# Reviewing a nanobody against a Planctomycetota cofactor biosynthesis protein

A phenylalanine on a β-strand, two places along from a methionine, marks the surface examined here, with loops and a helix nearby. The target is a dinitrogenase iron-molybdenum cofactor biosynthesis domain-containing protein from Planctomycetota, possibly just one domain of it, and the binder is a nanobody. Every structure and every effect on binding described here comes from computation, and none is measured.

Target sequence: MKIAVTSTGKTSDSQVDQRFGRAAYFIIVDTETMDFSAIENENVAAAGGAGISSAKAVIDACAEVVLTGNCGPNAERTLSVAGVKLYTGVAGTVSEAIELFRNGNLAEAGGPNVQSRFGTGN

Starting nanobody: QVQLQESGGGLVQAGGSLRLSCAASAAGSTFFMMGWYRQAPGKERAAAAAAAGRYSFAAADSVKGRFTISRDNAKNTVYLQMNSLKPEDTAVYYCAAYLRSGLFERYWGQGTQVTVSS

Predicted structure:
């Protein structure tokens, strides 16, 4: 399966980016082949709609799972409709996040996103 | 400057076991992930098992429960324990590694032949 991790940089010891829609990079890993790639996010400076556009970018990269810090309701909905599983509250490095996911030590995001009441707009 | 040295391949009877080793070194860096790939005659190279930090897994259902990857973090060495070997496990086995601070470039060893006779 392919996993997308939001990242502040291009390397495996880069931090998970806490912003899904405006993450600096998406790190794509294929867990069957263990192939990795880094995609620079064109939406980091977008005036609006970054969450939906970033969700589309991840979907177009054929990711089935997203690991990220925070994800706005529009991005979450876009990912859910596409059947992409979302894990939020992920911290640490990209390599640590992948390790946690593969060990089953992350909880999938579920239920209403209460953080949307803070007006993030994502 | 990245060096991967494989050992432990050879000829084994079906039902037997082998333990592959891969010692890795890189000046000024450590490895984020190390793993084993195999290439059977006429096939593409495919992942057999991988370890990232303490994480490990068998890559394919056909080797699940038979192959176990382990890592000695102090030596930057990974091991592939192959049990209940079958003739279809015959392949060249390659060690691979990613540098922790690299641009996700995968480095390869030279490969070691594993031949399983019936």
């Amino acid at each position: 399966m392919k996993i997308a991790v939001t990242s502040t940089g291009k390397t495996s010891d880069s931090q998970v980016d806490q912003r899904f829609g405006r993450a600096a990079y998406f790190i794509i890993v294929d867990t069957e082949t263990m192939d990795f790639s880094a995609i620079e996010n064109e939406n980091v400076a977008a005036a609006g709609g970054a969450g939906i556009s970033s969700a589309k970018a991840v979907i177009d990269a054929c990711a089935e799972v997203v690991l990220t810090g925070n994800c706005g309701p529009n991005a979450e909905r876009t990912l859910s409709v596409a059947g992409v599983k979302l894990y939020t509250g992920v911290a640490g490095t990209v390599s640590e996040a992948i390790e946690l996911f593969r060990n089953g030590n992350l909880a999938e995001a579920g239920g209403p996103n209460v953080q949307s009441r803070f007006g993030t707009g994502n | 400057q990245v060096q991967l040295q494989e050992s432990g391949g050879g000829l084994v009877q079906a039902g037997g076991s082998l333990r592959l080793s891969c010692a890795a070194s890189a000046a000024g860096s450590t490895f984020f992930m190390m793993g084993w790939y195999r290439q059977a005659p006429g096939k593409e190279r495919a992942a057999a098992a991988a370890a990232a930090g303490r994480y490990s897994f068998a890559a394919a259902d056909s080797v699940k429960g038979r192959f176990t990857i382990s890592r000695d973090n102090a030596k930057n060495t990974v091991y592939l324990q192959m049990n209940s070997l079958k003739p279809e496990d015959t392949a060249v086995y390659y060690c691979a590694a990613y540098l922790r601070s690299g641009l996700f470039e995968r480095y390869w060893g030279q490969g070691t032949q594993v031949t399983v006779s019936s």

Numbering is sequential along each chain and follows no antibody scheme. Each candidate is made from the best design so far, the incumbent, and compared with it. All changes are to the binder, which begins without a reliably modelled position on the target.

## 1. F104Y

Adding a hydroxyl to the CDR3 phenylalanine with F104Y is predicted to diminish binding. Neither version docks convincingly, so no contact can account for the difference. The starting design remains the incumbent.

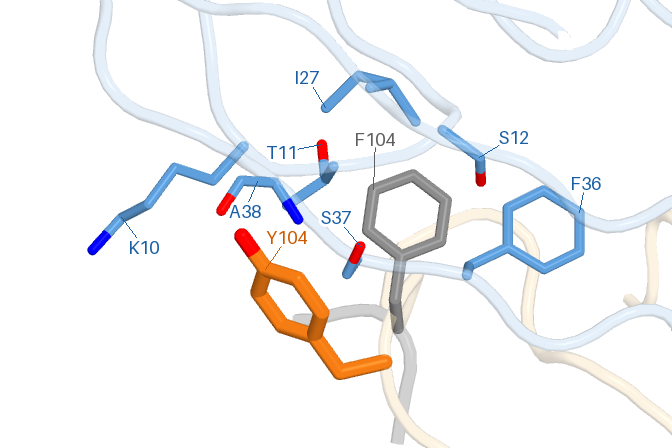
F104Y is shown with the old side chain in gray, the new one in orange and target residues, including S12, I27 and F36, in blue. Each close-up shows one of several predicted models, with close polar atoms joined by dashes; the discussion ignores those that don't recur across predictions.

## 2. S56P

With S56P in CDR2, the nanobody is predicted to bind more tightly. A credible complex emerges, in which the backbone of binder P56 hydrogen-bonds to R102 on the target's helix. Proline has no amide hydrogen but can accept a bond through its carbonyl, and its ring may hold the loop in a shape that presents this group to the arginine. The change is carried forward.

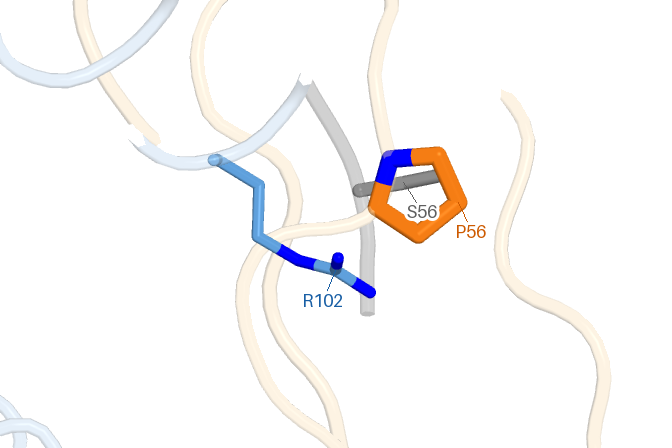
S56P is shown beside target R102.

## 3. F32I, G53I and G102Q

Combining F32I in CDR1, G53I in CDR2 and G102Q in CDR3 brings a large predicted loss. In the incumbent, binder F32 rests against target S12, F36 and S95, binder G53 grazes target E99, and binder G102 makes a backbone-to-backbone hydrogen bond with target S12.

The candidate no longer settles in a dependable position. Losing the aromatic ring could matter, as could adding bulk where glycine allows a close approach, but the causes cannot be separated. All three changes are dropped.

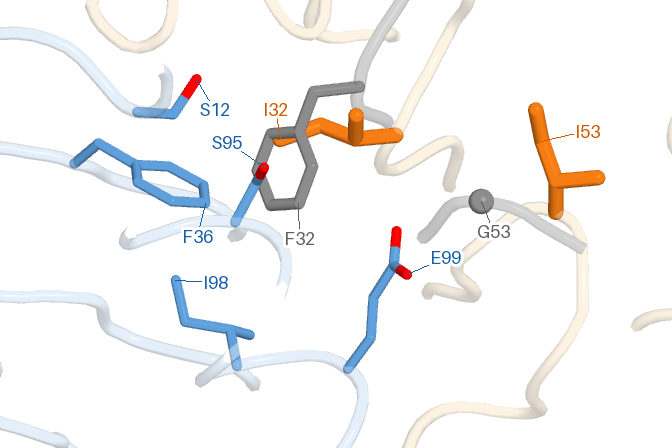
F32I and G53I are shown with target S12, F36, S95, I98 and E99.

## 4. A58P, R100S and R106K

A58P in CDR2, together with R100S and R106K in CDR3, is predicted to be advantageous. Binder position 58 trades packing on target M34 for a light touch on target R102. Binder S100 gives up the arginine's salt bridge with target E99 but keeps the backbone hydrogen bond to target S12. Binder K106, still positively charged, preserves the salt bridge with target D35.

Elsewhere, binder Y55 now packs on target R102, binder Y98 packs on target M34, and the backbone of binder G102 bonds to target D13, while binder F57 leaves target I98. The benefit may come from this wider reseating, and no single change can claim it. All three enter the incumbent.

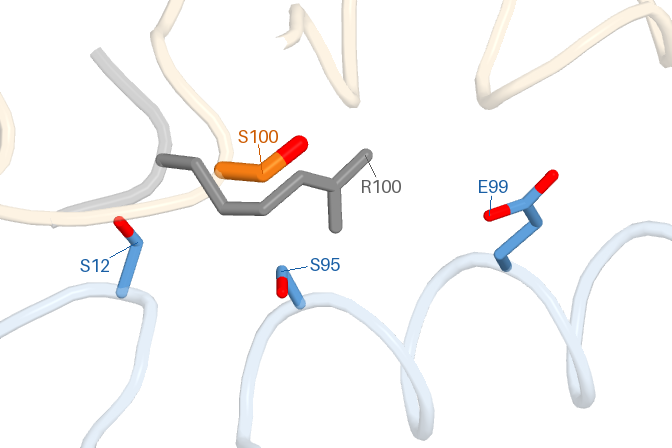
R100S is shown with target S12, S95 and E99.

## 5. F104W

Enlarging the CDR3 ring with F104W is predicted to be severely damaging. Binder F104 lies against target K10, T11, S12, I27, F36 and V94, a partly hydrophobic site where loop and strands meet. Tryptophan keeps most of these neighbors and hydrogen-bonds to the backbone of target K10.

The visible cost lies farther away. Binder Y55 and P56 both lose target R102, and framework Y37 loses target M34, although binder F57 picks up that methionine. The larger ring may fit only by displacing the rest of the nanobody. F104 stays.

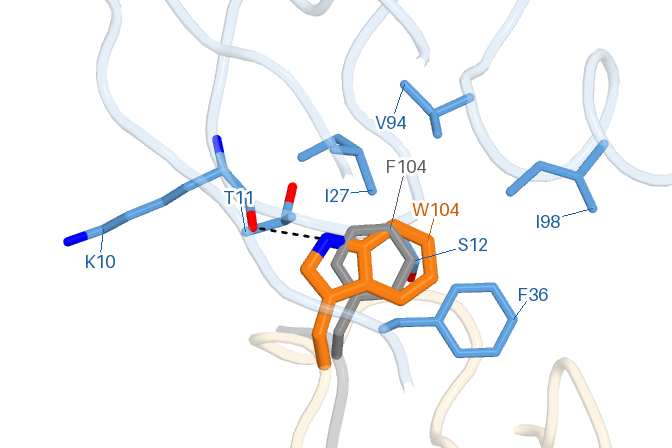
F104W is shown among target residues including K10, S12, I27, F36 and V94.

## 6. F32I, G35Y and F104L

A candidate carrying F32I and G35Y in CDR1 and F104L in CDR3 is predicted to bind far more weakly. It cannot be placed on the target with confidence. Binder F32 and F104 both pack on target F36 in the incumbent, and the aliphatic replacements lack their broad, flat faces. Tyrosine also adds considerable bulk where binder G35 just brushes target M34. Any of these could be responsible, and none is kept.

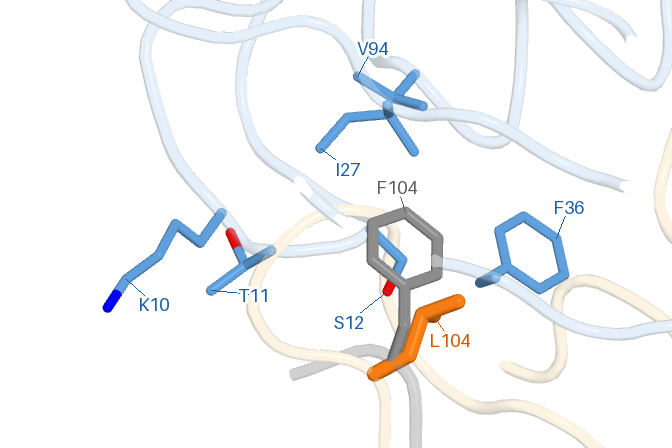
F104L, with the variant laid onto the earlier design's pose, is shown near target S12, I27, F36 and V94.

## 7. A50G, G53A and Y98Q

A50G and G53A in CDR2, with Y98Q in CDR3, are predicted to diminish binding sharply. Without its methyl group, binder position 50 only skims target M34, while position 53 remains at the fringe of target E99. Binder Q98 still packs on target F36 but loses the tyrosine's packing on target M34 and its hydrogen bond to that residue's backbone.

Binder F57 and K106 gain contact with target M34, but binder Y55 leaves target R102, and the backbones of binder L99 and S101 release target S12. Thinner cover over the methionine and a looser hold on the loop are both plausible causes. The incumbent stands.

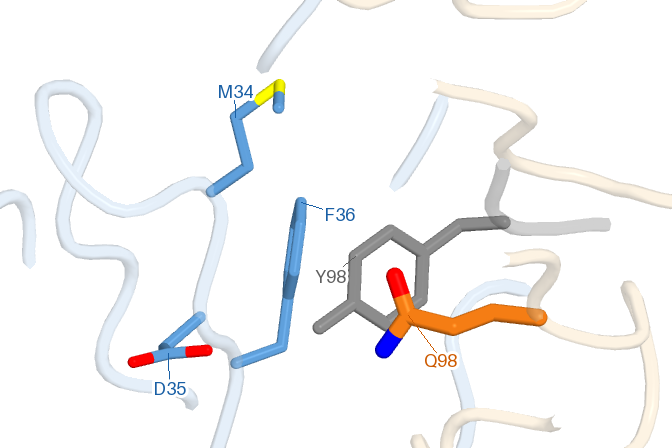
Y98Q is shown with target M34, D35 and F36.

## 8. S100L

The single CDR3 change S100L produces a steep predicted loss. Binder S100 hydrogen-bonds through its backbone to target S12, whereas the leucine candidate has no trustworthy docked structure. Size alone is an unlikely explanation, since arginine makes the same bond in an earlier design. A branched, nonpolar side chain may simply suit this polar edge of the site poorly. Serine is retained.

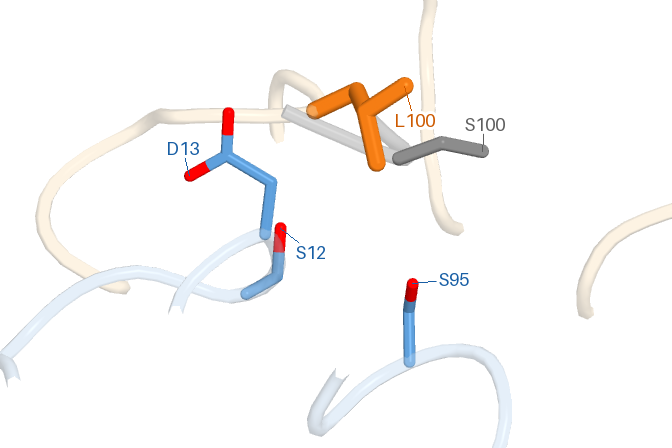
S100L is shown with target S12, D13 and S95.

## 9. A50Y and G102A

Pairing A50Y in CDR2 with G102A in CDR3 is predicted to be highly damaging. Binder A50 packs on target M34, and the backbone of binder G102 bonds to target S12 and D13. After the changes, the docking becomes uncertain. Tyrosine may be too large for the space beside the methionine, or alanine may disfavor a loop shape that glycine permits. Both are discarded.

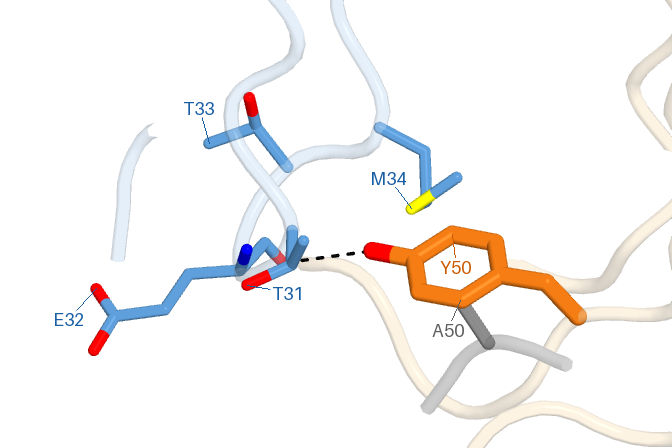
A50Y is shown with target T31, E32, T33 and M34.

## 10. A52T

A52T in CDR2 leaves the nanobody predicted to bind much more weakly. Binder A52 sits at the margin of target I98, E99 and R102, and threonine makes no consistent target contact. Binder Y55 loses target R102, binder F57 moves from target T31 to M34, and binder Y98 exchanges packing on target M34 for a bond to the backbone of target F36.

The slight contacts at position 52 do not explain so large an effect. One possibility is that a hydroxyl here unsettles CDR2. The change is not adopted.

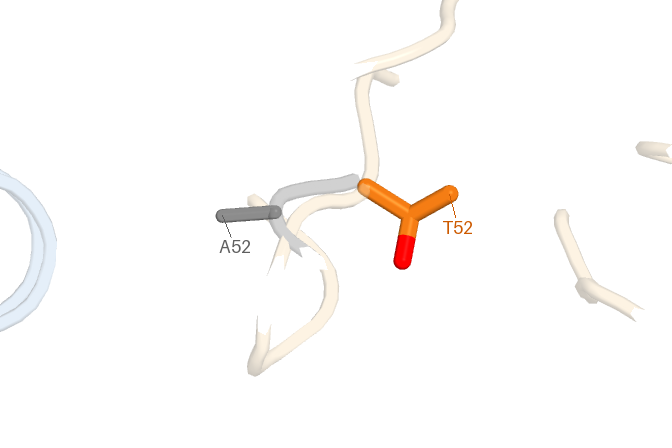
A52T is shown with the old binder laid onto the new pose and no target residue close enough to be drawn.

## 11. S100R and L103P

Two CDR3 changes, S100R and L103P, are together predicted to boost binding. Binder R100 restores the salt bridge with target E99 in place of the backbone bond to target S12. Binder P103 gives up leucine's packing on target K10 and only grazes target T11 and S12. Binder S101 and G102 each lose a backbone bond to target S12 as well.

The charge pair could offset these losses, or proline could stiffen CDR3 in a useful shape. This candidate cannot distinguish the two, and both changes go forward.

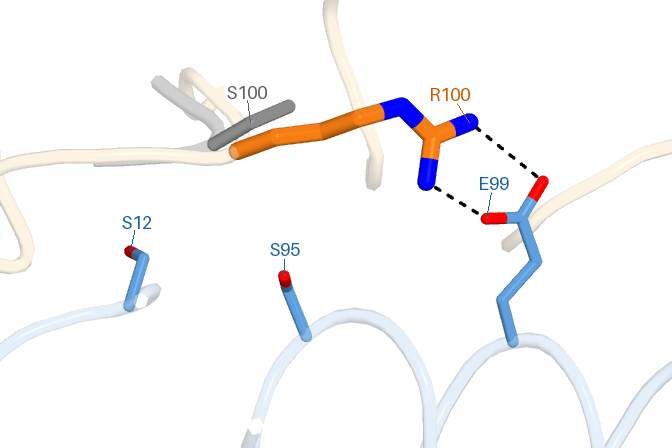
S100R is shown with target S12, S95 and E99.

## 12. A52I, Y55V and R100S

A52I and Y55V in CDR2, combined with R100S in CDR3, yield a predicted gain. Where alanine only approaches the helix, binder I52 packs on target M34, F36 and E99, bringing a hydrophobic side chain onto the strand. Binder V55 keeps the tyrosine's contacts with target R102 and N103 and adds E99. Binder S100 again trades the salt bridge for a backbone bond to target S12.

Binder F57 gains target M34 and I98, and binder F32 gains target S12. In exchange, binder M33 leaves target F36, binder Y37 leaves target M34, and binder L99 loses its bond to target S12. Better packing by CDR2 is a reasonable reading, though the credit belongs to the set. This candidate becomes the incumbent, without the salt bridge to target E99.

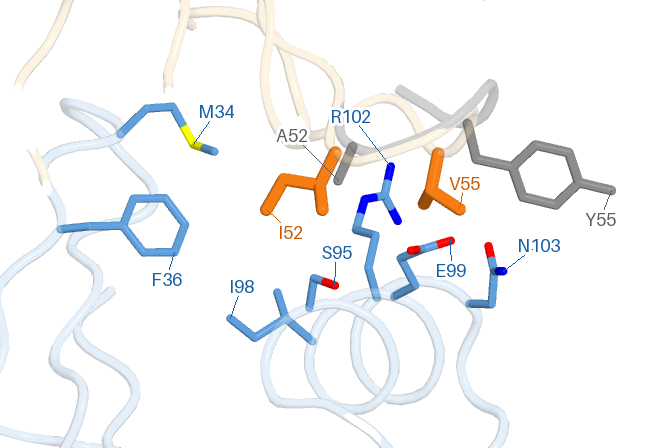
A52I and Y55V are shown with the old binder laid onto the new pose, near target residues including M34, F36, E99, R102 and N103.

## 13. F32D, P58V and G102F

With F32D in CDR1, P58V in CDR2 and G102F in CDR3, predicted binding falls a long way. The nanobody shifts on the target. Binder D32 still touches target F36 and hydrogen-bonds to target S12, but it puts a charge beside an aromatic surface. Binder V58 loses proline's packing on target R102 and just reaches target M34. Binder F102 finds no steady partner, where glycine grazes target T11.

Binder I52 loses target M34 and E99, and binder V55 moves from target R102 to S95. New framework contacts with target T33 and M34 apparently do not compensate. The incumbent is unchanged.

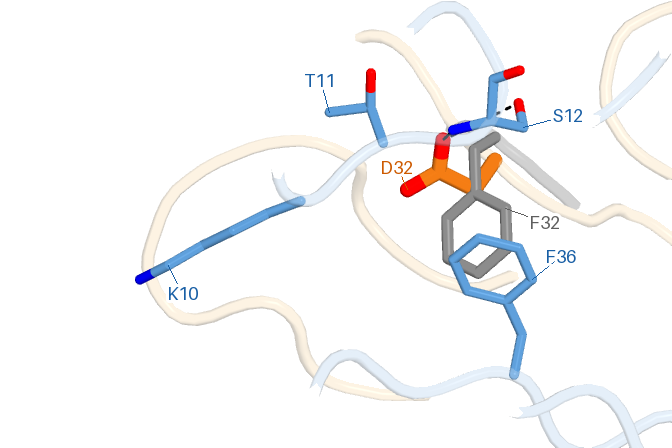
F32D is shown with the old binder laid onto the new pose, beside target K10, T11, S12 and F36.

## 14. P103L

Reverting the CDR3 proline with P103L is predicted to be damaging. Binder P103 has no lasting target contact, whereas leucine packs on target K10. However, binder K106 loses its bond to the backbone of target T33 and its packing on target D35, and binder I52 loses target E99.

This isolated change suggests that proline earns its place by shaping the loop, a role that can outweigh direct contact. P103 stays.

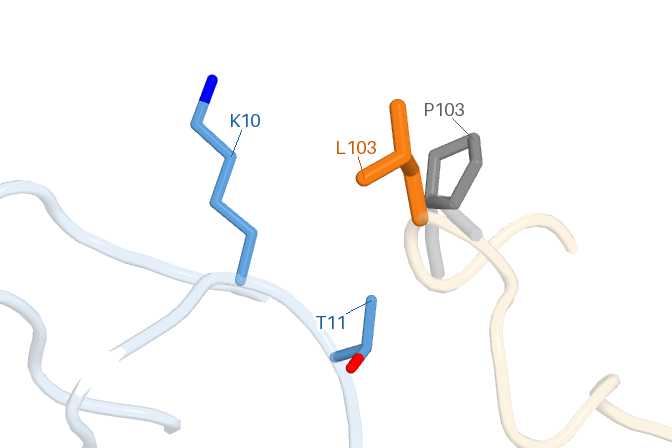
P103L is shown with target K10 and T11.

## 15. I52S, F104Y and K106Y

The candidate with I52S in CDR2 and F104Y and K106Y in CDR3 is predicted to bind far more weakly. No convincing complex remains. Serine removes the bulk that binder I52 lays on target M34 and F36. Tyrosine at binder position 104 brings a hydroxyl to the site around target I27 and F36, and at 106 it removes the charge that pairs with target D35. Each is a plausible liability, their shares are unknown, and all are set aside.

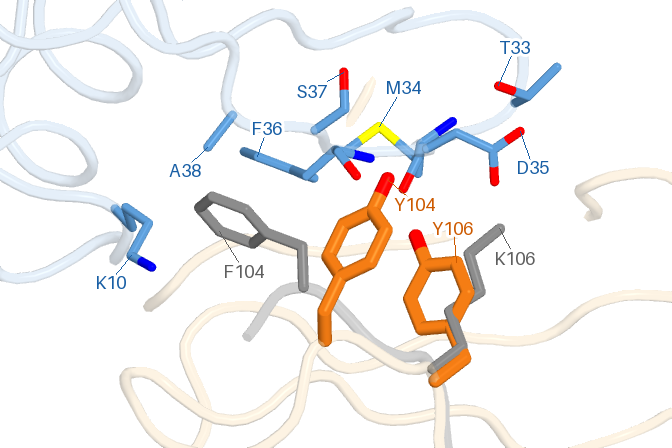
F104Y and K106Y, with the variant laid onto the earlier design's pose, are shown near target residues including T33, D35 and F36.

## 16. F32Q and S100H

F32Q in CDR1 and S100H in CDR3 add up to a heavy predicted loss. Binder Q32 packs on target T11 and F36 and hydrogen-bonds with target S12. Binder H100 replaces serine's backbone bond to target S12 with packing on target T11 and D13 and a hydrogen bond to D13.

Meanwhile, binder I52 loses target E99, binder V55 loses target N103, and binder Y98 loses its bond to the backbone of target M34. The new polar contacts may draw the nanobody toward the loop at the expense of the helix and strand. Neither change is retained.

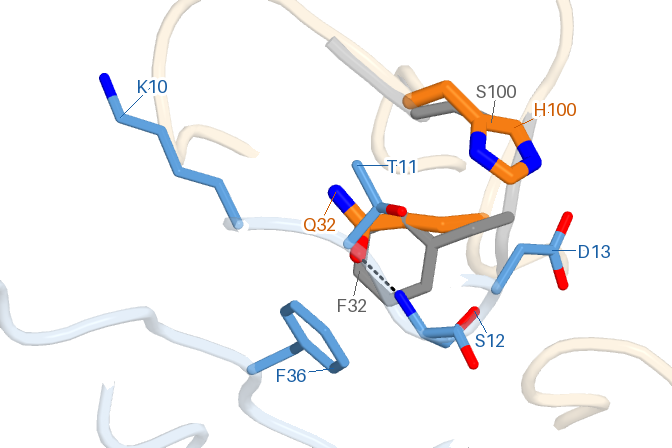
F32Q and S100H are shown with the old binder laid onto the new pose, near target K10, T11, S12, D13 and F36.

## 17. Y98V

Y98V in CDR3 is predicted to boost binding. Valine keeps the packing on target F36 but cannot make the tyrosine's hydrogen bonds to the backbone of target M34 and F36. Framework Y37 now bonds to the backbone of target M34, binder M33 regains target F36, and binder F32 reaches target I98. Binder I52 loses target E99, and binder F104 loses target K10 and A38.

A compact hydrophobic residue seems to let its neighbors close around the strand. Glutamine, which also touches target F36 in candidate 7, is longer and polar, though its own effect is not isolated. V98 joins the incumbent.

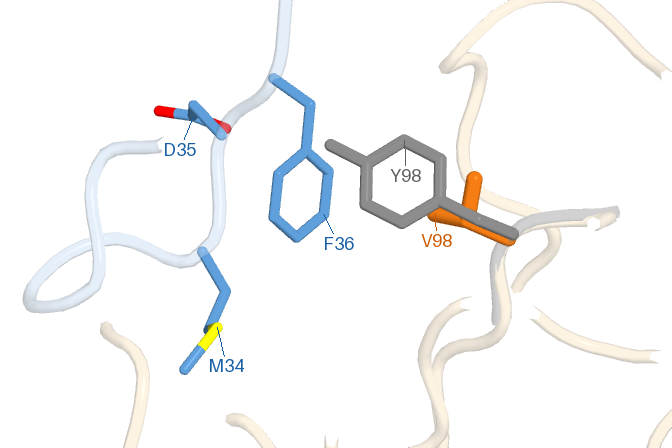
Y98V is shown with target M34, D35 and F36.

## 18. L99H

L99H in CDR3 is predicted to be tolerated, with essentially no effect on binding. Leucine and histidine both make only glancing contact with target S12, so the interface probably asks little of this side chain. The incumbent keeps its leucine.

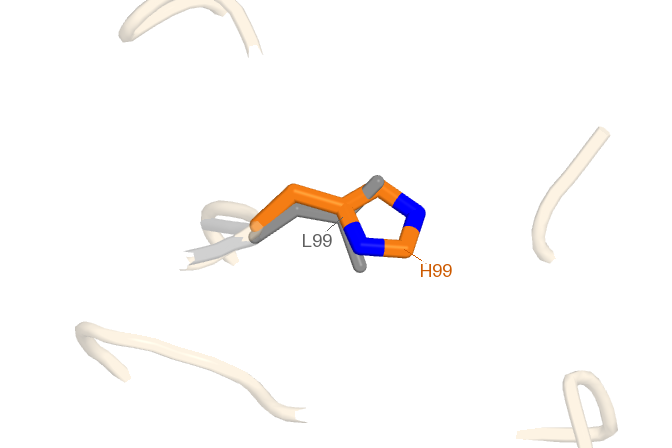
L99H is shown with no target residue close enough to be drawn.

## 19. V55Y

Restoring the CDR2 tyrosine with V55Y gives a predicted loss. Binder V55 packs on target E99, R102 and N103, while tyrosine keeps E99 and N103 but loses R102. Tyrosine does reach that arginine in earlier designs, so valine's advantage may depend on the present arrangement of CDR2. V55 is kept.

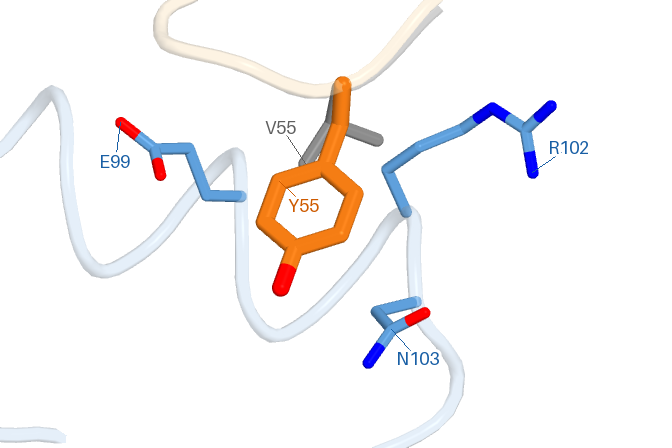
V55Y is shown with target E99, R102 and N103.

## The resulting design

Candidate 17 is the best overall. It has a confidently modelled interface and is predicted to bind far more tightly than the starting nanobody. It carries A52I, Y55V, S56P, A58P, Y98V, R100S, L103P and R106K.

Final nanobody: QVQLQESGGGLVQAGGSLRLSCAASAAGSTFFMMGWYRQAPGKERAAAAAAIGRVPFPAADSVKGRFTISRDNAKNTVYLQMNSLKPEDTAVYYCAAVLSSGPFEKYWGQGTQVTVSS

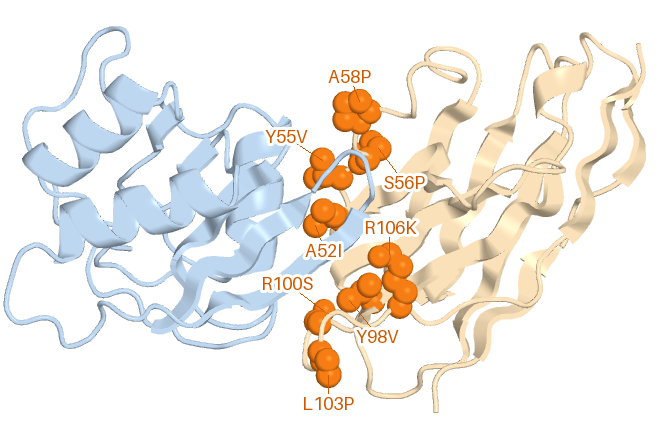
The whole final complex is shown with the target in pale blue, the binder in pale orange and the side chains that differ from the start as orange spheres.

## What this target wants from a binder

The predictions favor hydrophobic cover over target F36 and M34. Binder F32, M33, I52, V98 and F104 surround the phenylalanine, while binder M33, A50, I52 and F57 pack on the methionine. Fit matters, with phenylalanine preferred to tyrosine or tryptophan at binder position 104, and valine to tyrosine at 98. Every candidate that replaces binder F32 fares much worse, although always with other changes present.

On the helix, the predictions favor compact valine at binder position 55 and proline at 56, whose backbone bonds to target R102. Binder F57 and P58 pack on the same arginine. In CDR3, proline at binder position 103 is preferred despite making little contact.

Polar contacts line the edges. Binder K106 supplies a positive charge for target D35, framework Y37 bonds to the backbone of target T33 and M34, and the backbone of binder S100 holds target S12 and D13. Arginine is also workable at binder position 100, and position 99 accepts leucine or histidine.

The predictions argue against leucine at binder position 100 and threonine at 52. From combined changes only, they also suggest caution about enlarging binder G35, A50, G53 or G102. Above all, they disfavor gaining a local hydrogen bond or packing contact at the cost of the nanobody's seating across strand and helix.